The target is a helix-turn-helix type 11 domain-containing protein from Staphylococcaceae.

Target sequence: MNRSHRLLSIYTRLLKRKELDKLELSTEFKVSERTIIRDIQEIRNYFYDNDEWIEKKEIYYDYVNCKYSIKNGREINF

Starting minibinder sequence: DKKLSEKEVKELLTQIKLSQILLNDFVNENSSSSSVSSSAKKELRKFLDFYNSLIDKYSKKSASGKVSKKDIKAAGKFLMKLASLID

A model of the two together, with the target as the first chain:
Amino acid sequence: MNRSHRLLSIYTRLLKRKELDKLELSTEFKVSERTIIRDIQEIRNYFYDNDEWIEKKEIYYDYVNCKYSIKNGREINF
Amino acid sequence: DKKLSEKEVKELLTQIKLSQILLNDFVNENSSSSSVSSSAKKELRKFLDFYNSLIDKYSKKSASGKVSKKDIKAAGKFLMKLASLID
Repeated sequence: MNRSHRLLSIYTRLLKRKELDKLELSTEFKVSERTIIRDIQEIRNYFYDNDEWIEKKEIYYDYVNCKYSIKNGREINF
Repeated sequence: DKKLSEKEVKELLTQIKLSQILLNDFVNENSSSSSVSSSAKKELRKFLDFYNSLIDKYSKKSASGKVSKKDIKAAGKFLMKLASLID
């Protein structure tokens, strides 16, 4: 799984309102936790750079549970 | 079933636009890779076209309150299908 595949996978899970454990992602994708931190930062950069009409969105990091999530907004689900 | 507020519509459009950017990056990075079939690339292009049409529909003026339950369902089906194609 290359970088772009990994980013798309992480993002689609966040979009489905999943809470993503950093260590579990690191294990699943066979990359360091540092790489997961960079991936999350890259996705954050897309939010920041993308469009001024977009409400400020943050990928929330829960330091107690070590989980990433997107807060606020409606899950695109069904 | 519920109508979305203007804030929720903007949130939805942001998520769709980011999906389009990440999907385009995925397709570009893997365009010369034999691991991504031409059939899969074609399906991913259809997803991009759908996302672009949805963004166009709802980023025009006065998007709030116009997002239909049908469009939410369609976007969700595409997201789930995209997830299964990349996993």

All structures and outcomes below are model predictions, and none has been checked by experiment.

Q: The first variant is K2L+K10F+F26N. In the binder, Lys2 lies on a strand near the target's like-charged Arg74. On helix 1, Lys10 grazes the target's Trp53, and Phe26 rests against its Ser4, His5 and Leu8. What happens?

A: The predicted effect is strongly negative, and the starting design remains the current lead. The variant has no reliable placement on the target, so its new contacts are unknown. Replacing a broad aromatic ring with a small polar amide plausibly uncovers the target's Leu8, but the other substitutions may contribute.

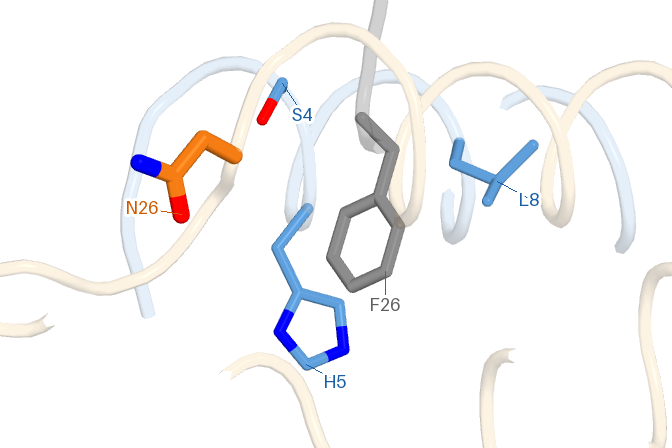
F26N near the target's Ser4, His5 and Leu8, with the variant overlaid on the earlier pose; in close-ups the old side chain is gray, the new one orange and target residues blue. Here and below, any dashes link polar atoms that lie close in one sampled model; some don't hold up in repeat predictions, and the text doesn't count them.

Q: Met80, on the binder's helix 3, leans against the target's Lys16. What does M80D do?

A: The predicted effect is neutral, so the substitution is not kept. Asp80 forms a salt bridge with Lys16. The charge pairing may simply offset the lost methionine packing, since an aspartate pays a price for giving up bound water.

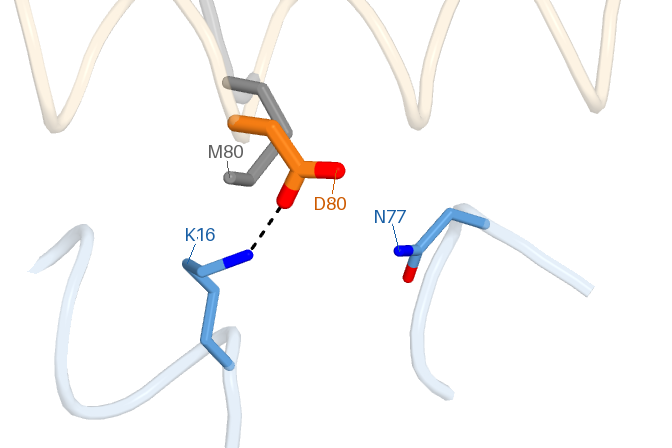
M80D with the target's Lys16 and Asn77.

Q: Leu22, in the binder's helix 1, sits against the target's Tyr11 and Tyr46. How does L22W fare?

A: This substitution alone has a large negative predicted effect, and no dependable pose emerges. Tryptophan is hydrophobic like leucine, but much larger and more rigid. The space beside the tyrosines probably cannot accommodate it.

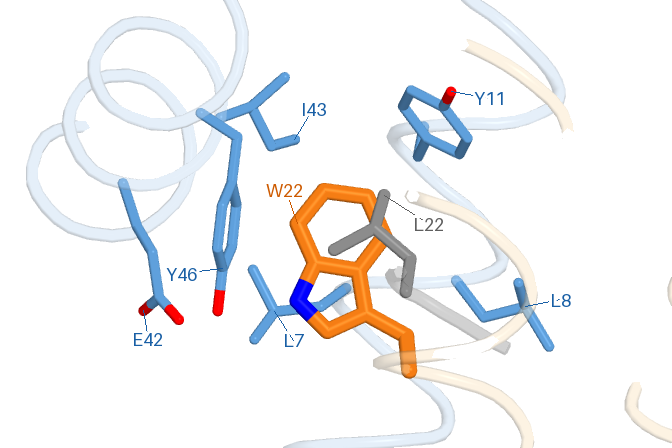
L22W among the target's Leu7, Leu8, Tyr11, Glu42, Ile43 and Tyr46.

Q: On the binder's helix 1, Gln15 touches the target's Leu15 and has a backbone hydrogen bond to Tyr11, while Asn30 hydrogen-bonds to Asn2 and Ser4. Ile72, on helix 3, meets the target's Phe78. What follows from Q15F+N30D+I72V?

A: The predicted effect is essentially nil, and the current lead stands. Phe15 keeps the glutamine's contacts and adds the target's Ile76, while the binder's Lys17 now reaches Trp53. Asp30 and Val72 make no lasting contact. A gain in hydrophobic packing at position 15 may be cancelled by those losses.

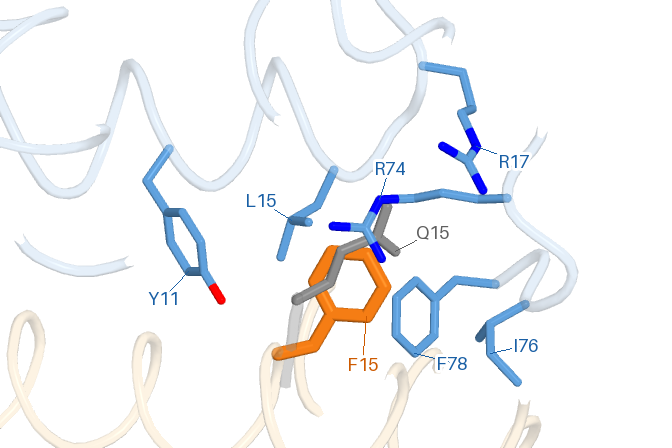
Q15F with the target's Tyr11, Leu15, Arg17, Arg74, Ile76 and Phe78.

Q: S19Y+L22V+E29Q lies entirely in the binder's helix 1. Ser19 brushes the target's Tyr11 and Leu15, Leu22 contacts Tyr11 and Tyr46, and Glu29 hydrogen-bonds to Ser4, including its backbone. What is the result?

A: The predicted effect is sharply negative, with the binder's position left uncertain. Tyrosine may crowd position 19, valine may fall short of the target's tyrosines, and glutamine lacks the charge that makes glutamate a strong hydrogen-bond acceptor. These possibilities cannot be separated here.

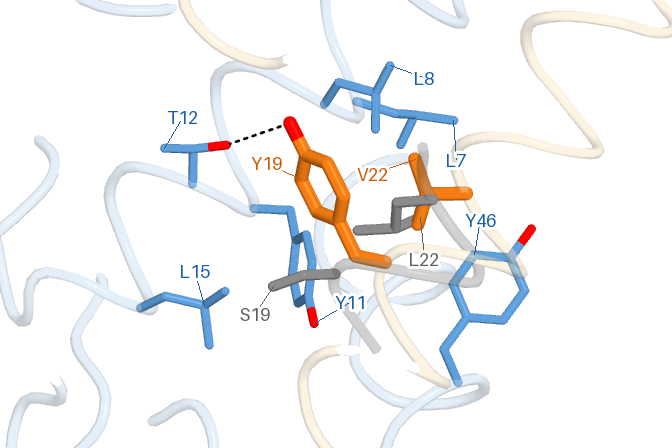
L22V and S19Y beside the target's Leu7, Leu8, Tyr11, Thr12, Leu15 and Tyr46.

Q: The binder's Ile16, in helix 1, has no stable target contact. Glu29 bonds to the target's Ser4, and Ile72 touches its Phe78. How does I16V+E29L+I72L compare with the current lead?

A: The predicted effect is again strongly negative, and the model finds no convincing complex. Two substitutions are conservative, whereas leucine at position 29 cannot reproduce glutamate's side-chain hydrogen bonds. That makes E29L the likeliest cause, although it is not isolated.

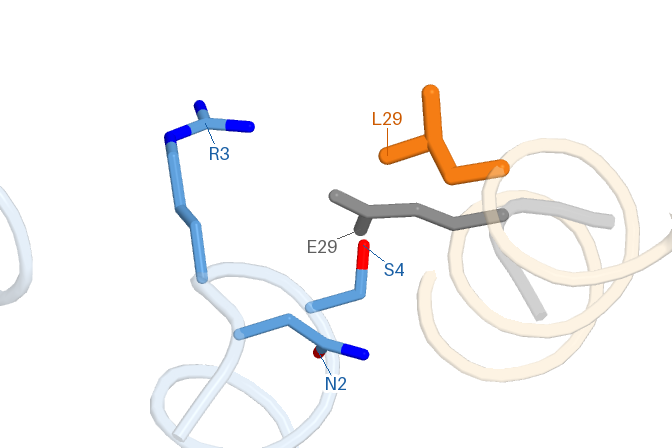
E29L near the target's Asn2, Arg3 and Ser4.

Q: Consider I16V+L23I+F26L, all in helix 1. The binder's Ile16 has no regular partner, Leu23 skims the target's Leu8, and Phe26 covers Ser4, His5 and Leu8. What is the effect?

A: It is predicted to be negative, though less severely, and the pose is unreliable. All three positions stay hydrophobic, so shape probably matters. Leucine may cover less of the target than the Phe26 ring, or the other changes may disturb the binder's own packing.

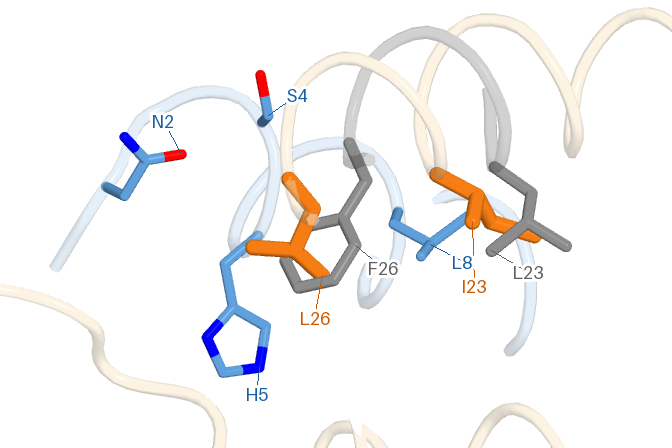
F26L and L23I with the target's Asn2, Ser4, His5 and Leu8.

Q: Glu11, in the binder's helix 1, touches the target's Gly73 and forms a salt bridge with Lys57, but lies near the like-charged Glu55. Ser19 makes only glancing contact with Tyr11 and Leu15. What does E11F+S19E do?

A: The predicted effect is positive, and this variant becomes the current lead. The pose shifts, bringing Phe11 against the target's Trp53, Glu58 and Asn72. Glu19 lies along Tyr11, hydrogen-bonds to it and pairs with Arg74, which loses its salt bridge to the binder's Glu8. The binder's Gln15 trades its bond to Tyr11 for bonds to the backbone of Asn72 and Arg74.

Position 11 plausibly benefits from nonpolar contact and relief of charge repulsion, and position 19 from a longer polar side chain. Neither can be credited alone.

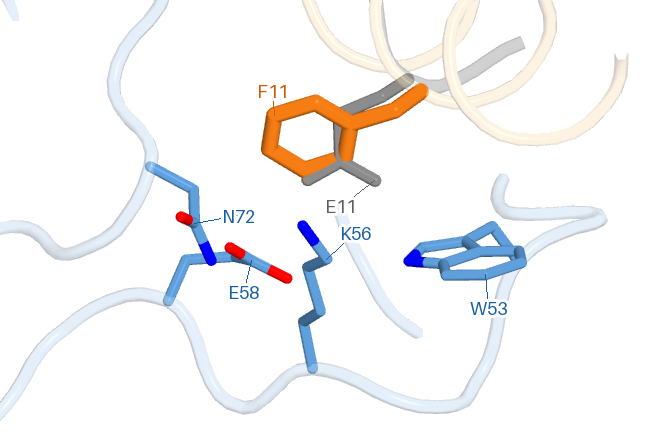
E11F with the target's Trp53, Lys56, Glu58 and Asn72, the old binder overlaid on the new pose.

Q: The binder's Leu18, in helix 1, contacts the target's Tyr11, Tyr46 and Phe47. On helix 3, Met80 meets Lys16 and Ile76, while Ile86 touches Leu8 and Ser9 and has a backbone hydrogen bond to His5. What comes of L18I+M80D+I86L?

A: All three are carried forward, as the predicted effect is positive. The pose moves again. Ile18 keeps the same aromatic partners, Asp80 pairs with Lys16, and Leu86 retains the backbone bond while nestling against His5 and Leu8. The binder's Leu4 and Leu12 pick up the target's Ile76 and Phe78, respectively, and Gln15 returns to Tyr11.

M80D was neutral alone, so a better hydrophobic fit at position 18 or 86 may be responsible, although the salt bridge could matter more in this pose.

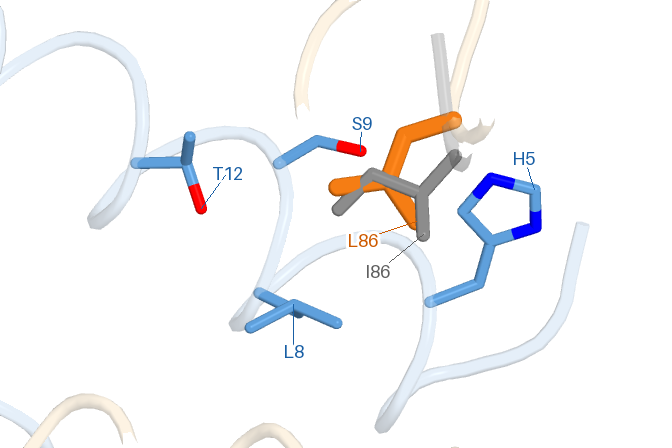
I86L beside the target's His5, Leu8, Ser9 and Thr12.

Q: In the current lead, Thr14 of helix 1 touches the target's Phe47 and Asp51, Glu29 hydrogen-bonds to Ser4, and Asp80 pairs with Lys16. How does T14E+E29K+D80K fare?

A: The predicted effect is heavily negative, leaving no trustworthy pose. Glu14 would put a negative charge near the target's Asp51, Lys80 would put a positive one near Lys16, and Lys29 cannot accept the bond from Ser4. Any of these could be costly.

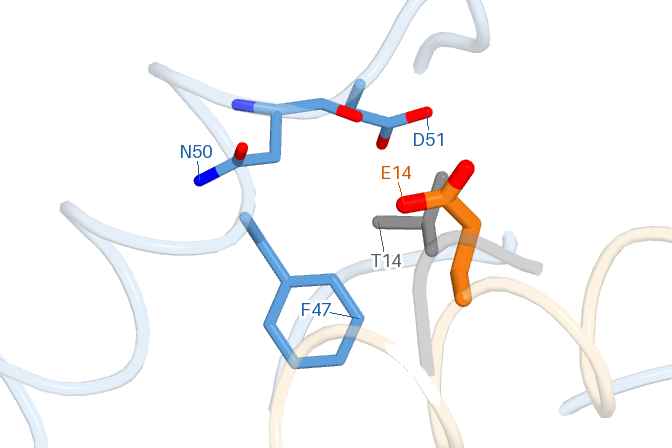
T14E near the target's Phe47, Asn50 and Asp51, with the variant overlaid on the earlier pose.

Q: The binder's Phe11 now rests on the target's Phe47 and Asn72, while Gln20, also in helix 1, has no persistent contact. What does F11E+Q20N bring?

A: A large negative effect is predicted. Glu11 touches the target's Ile76 instead of Phe47 and Asn72, and Asn20 remains without a partner. The binder's Gln15 also loses Phe47, and Glu19 loses Leu15. A charge probably suits this largely nonpolar patch poorly, though asparagine may also weaken the helix.

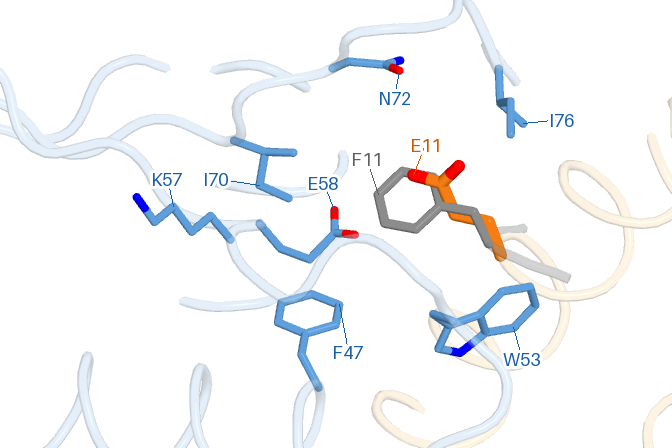
F11E among the target's Phe47, Trp53, Lys57, Glu58, Ile70, Asn72 and Ile76.

Q: Leu4, on the binder's strand, contacts the target's Ile76, and Glu29 lies against Ser4 and hydrogen-bonds to it. What happens with L4H+E29L?

A: The predicted effect is strongly negative. His4 has no steady partner, Leu29 only grazes Ser4, and the binder's Asn30 loses its own bond to Ser4. New contacts from the binder's Phe11 to Ile76 and Ile72 to Phe78 do not compensate. Every variant replacing Glu29 has fared poorly, which suggests that this polar anchor matters, although it is never changed alone.

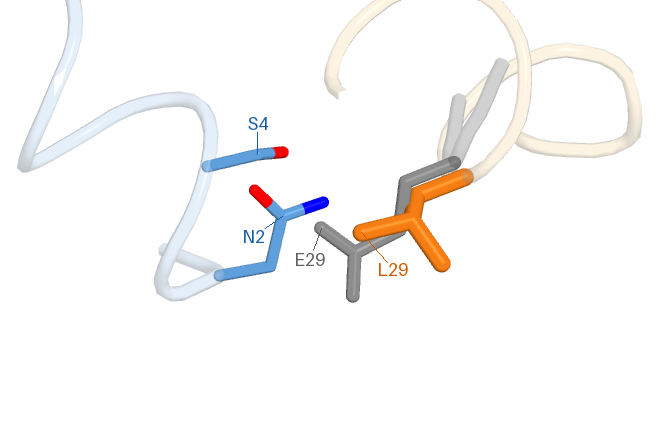
E29L with the target's Asn2 and Ser4.

Q: The binder's Phe11 still contacts the target's Phe47 and Asn72. What does F11V do by itself?

A: Its predicted effect is positive, making this the current lead. Val11 touches the target's Trp53 and Asn72. The binder's Gln15 gains hydrogen bonds to Arg74 and the Asn72 backbone, and Glu19 regains its salt bridge with Arg74, while Leu4, Leu12 and Thr14 each lose some packing. Together with the glutamate results, this suggests that position 11 favors a nonpolar side chain, and that a compact one lets the target's loop settle more comfortably.

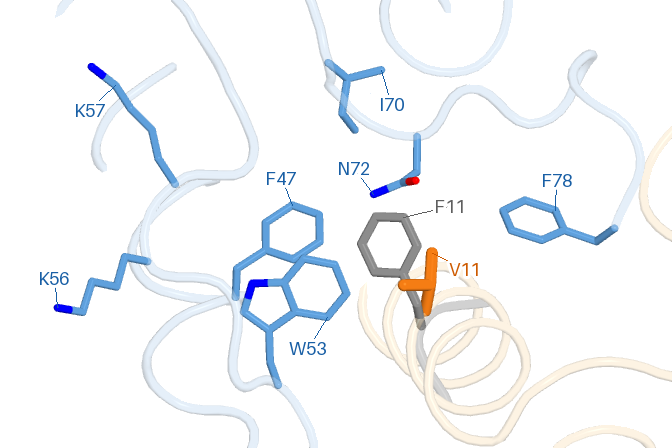
F11V with the target's Phe47, Trp53, Lys56, Lys57, Ile70, Asn72 and Phe78.

Q: The binder's Gln15 touches the target's Leu15 and bonds to Asn72 and Arg74. On helix 3, Ala74 has no consistent contact and Ala75 just reaches the target's Arg74. How does Q15F+A74L+A75V compare?

A: The predicted effect is positive, and the current lead takes on all three substitutions. Phe15 sits among the target's Leu15, Phe47, Ile70, Ile76 and Phe78, with a backbone hydrogen bond to Tyr11. Val75 meets Phe78, while Leu74 makes no lasting contact. The binder's Val11 and Leu12 gain Ile76 and Phe78, respectively, though its Lys7 loses a salt bridge to Glu55.

A fuller hydrophobic cluster probably outweighs the lost polar bonds. Q15F was earlier part of a neutral variant, so any benefit may depend on the surrounding residues.

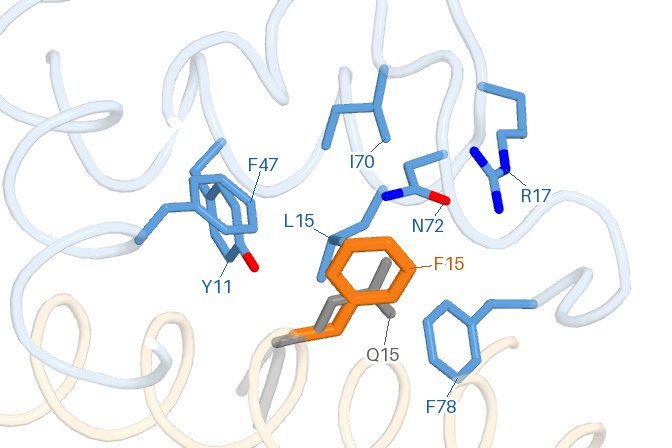
Q15F among the target's Tyr11, Leu15, Arg17, Phe47, Ile70, Asn72 and Phe78.

Q: The binder's Leu4 now brushes the target's Glu75 and Ile76. Glu19 lies against Tyr11 and Leu15 and hydrogen-bonds to Thr12, while Gly76, in helix 3, lightly contacts Lys16 and Phe78. What is the outcome of L4V+E19Y+G76E?

A: The predicted effect is very negative. Val4 touches the target's Ile76, Glu76 touches Phe78, and Tyr19 keeps the glutamate's contacts while adding Leu8. Elsewhere, the binder's Val11 loses Ile76, Leu22 loses Leu8 and Glu29 loses its packing against Asn2. The contacts do not readily explain so large a drop, though crowding by tyrosine or a charge beside Phe78 may contribute.

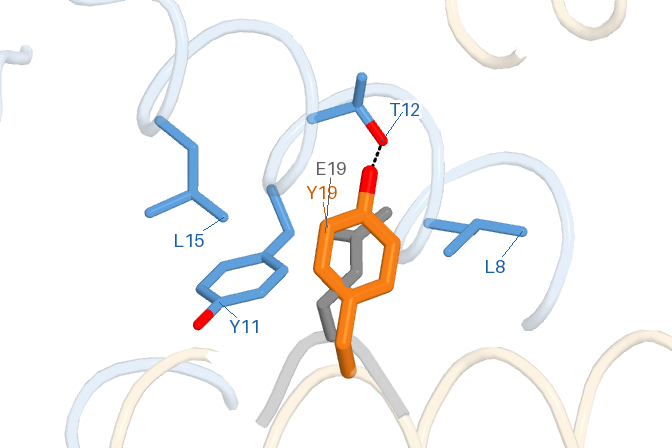
E19Y with the target's Leu8, Tyr11, Thr12 and Leu15.

Q: Leu12, in the binder's helix 1, contacts the target's Ile76 and Phe78, and Glu19 sits by Tyr11, Thr12 and Leu15. What about L12V+E19R?

A: Here the predicted effect is strongly negative, and the complex cannot be placed with confidence. Valine may be too short for the hydrophobic cluster, while arginine brings extra bulk and the opposite charge to position 19. Their shares are unknown.

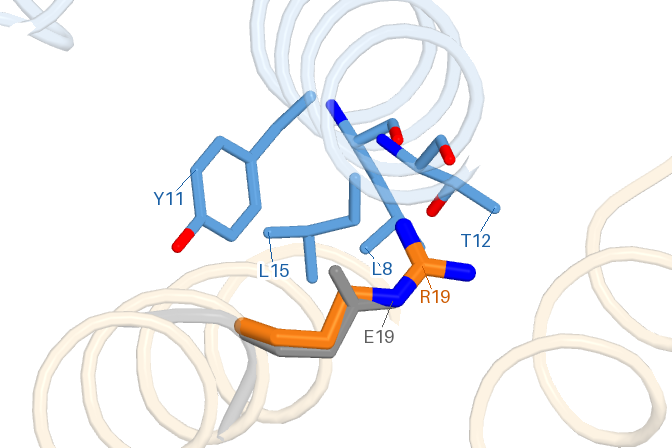
E19R near the target's Leu8, Tyr11, Thr12 and Leu15, with the variant overlaid on the earlier pose.

The best design overall is the current lead, which differs from the start by E11V+Q15F+L18I+S19E+A74L+A75V+M80D+I86L. It is predicted to be far better than the starting design, and its modelled interface is confident.

Final sequence: DKKLSEKEVKVLLTFIKIEQILLNDFVNENSSSSSVSSSAKKELRKFLDFYNSLIDKYSKKSASGKVSKKDIKLVGKFLDKLASLLD

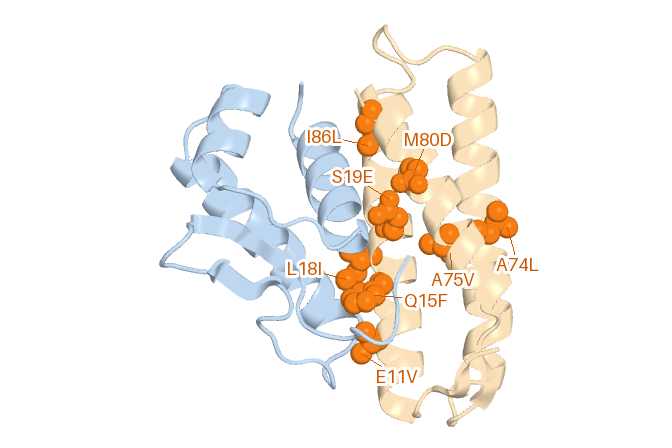
The whole final complex, with the target pale blue, the binder pale orange and side chains that differ from the start shown as orange spheres.

The predictions favor a well-fitted hydrophobic face on the binder's helix 1. A compact Val11, along with Leu12 and an aromatic Phe15, engages the target's cluster around Ile76 and Phe78. Medium-sized Ile18 and Leu22 suit its Tyr11 and Tyr46, and Phe26 covers Ser4, His5 and Leu8. From helix 3, the binder's Val75, Leu79, Leu82 and Leu86 extend this nonpolar surface.

Among polar residues, the predictions favor the binder's Glu19 by the target's Thr12, and Glu29 and Asn30 by its Asn2 and Ser4. Asp80 complements Lys16 but shows no benefit alone. The clearest thing to avoid is tryptophan at binder position 22. Evidence from combined substitutions also argues against glutamate at 11 or 14, tyrosine or arginine at 19, smaller residues at 12, 22 or 26, lysine at 80, and any of the tested replacements for Glu29.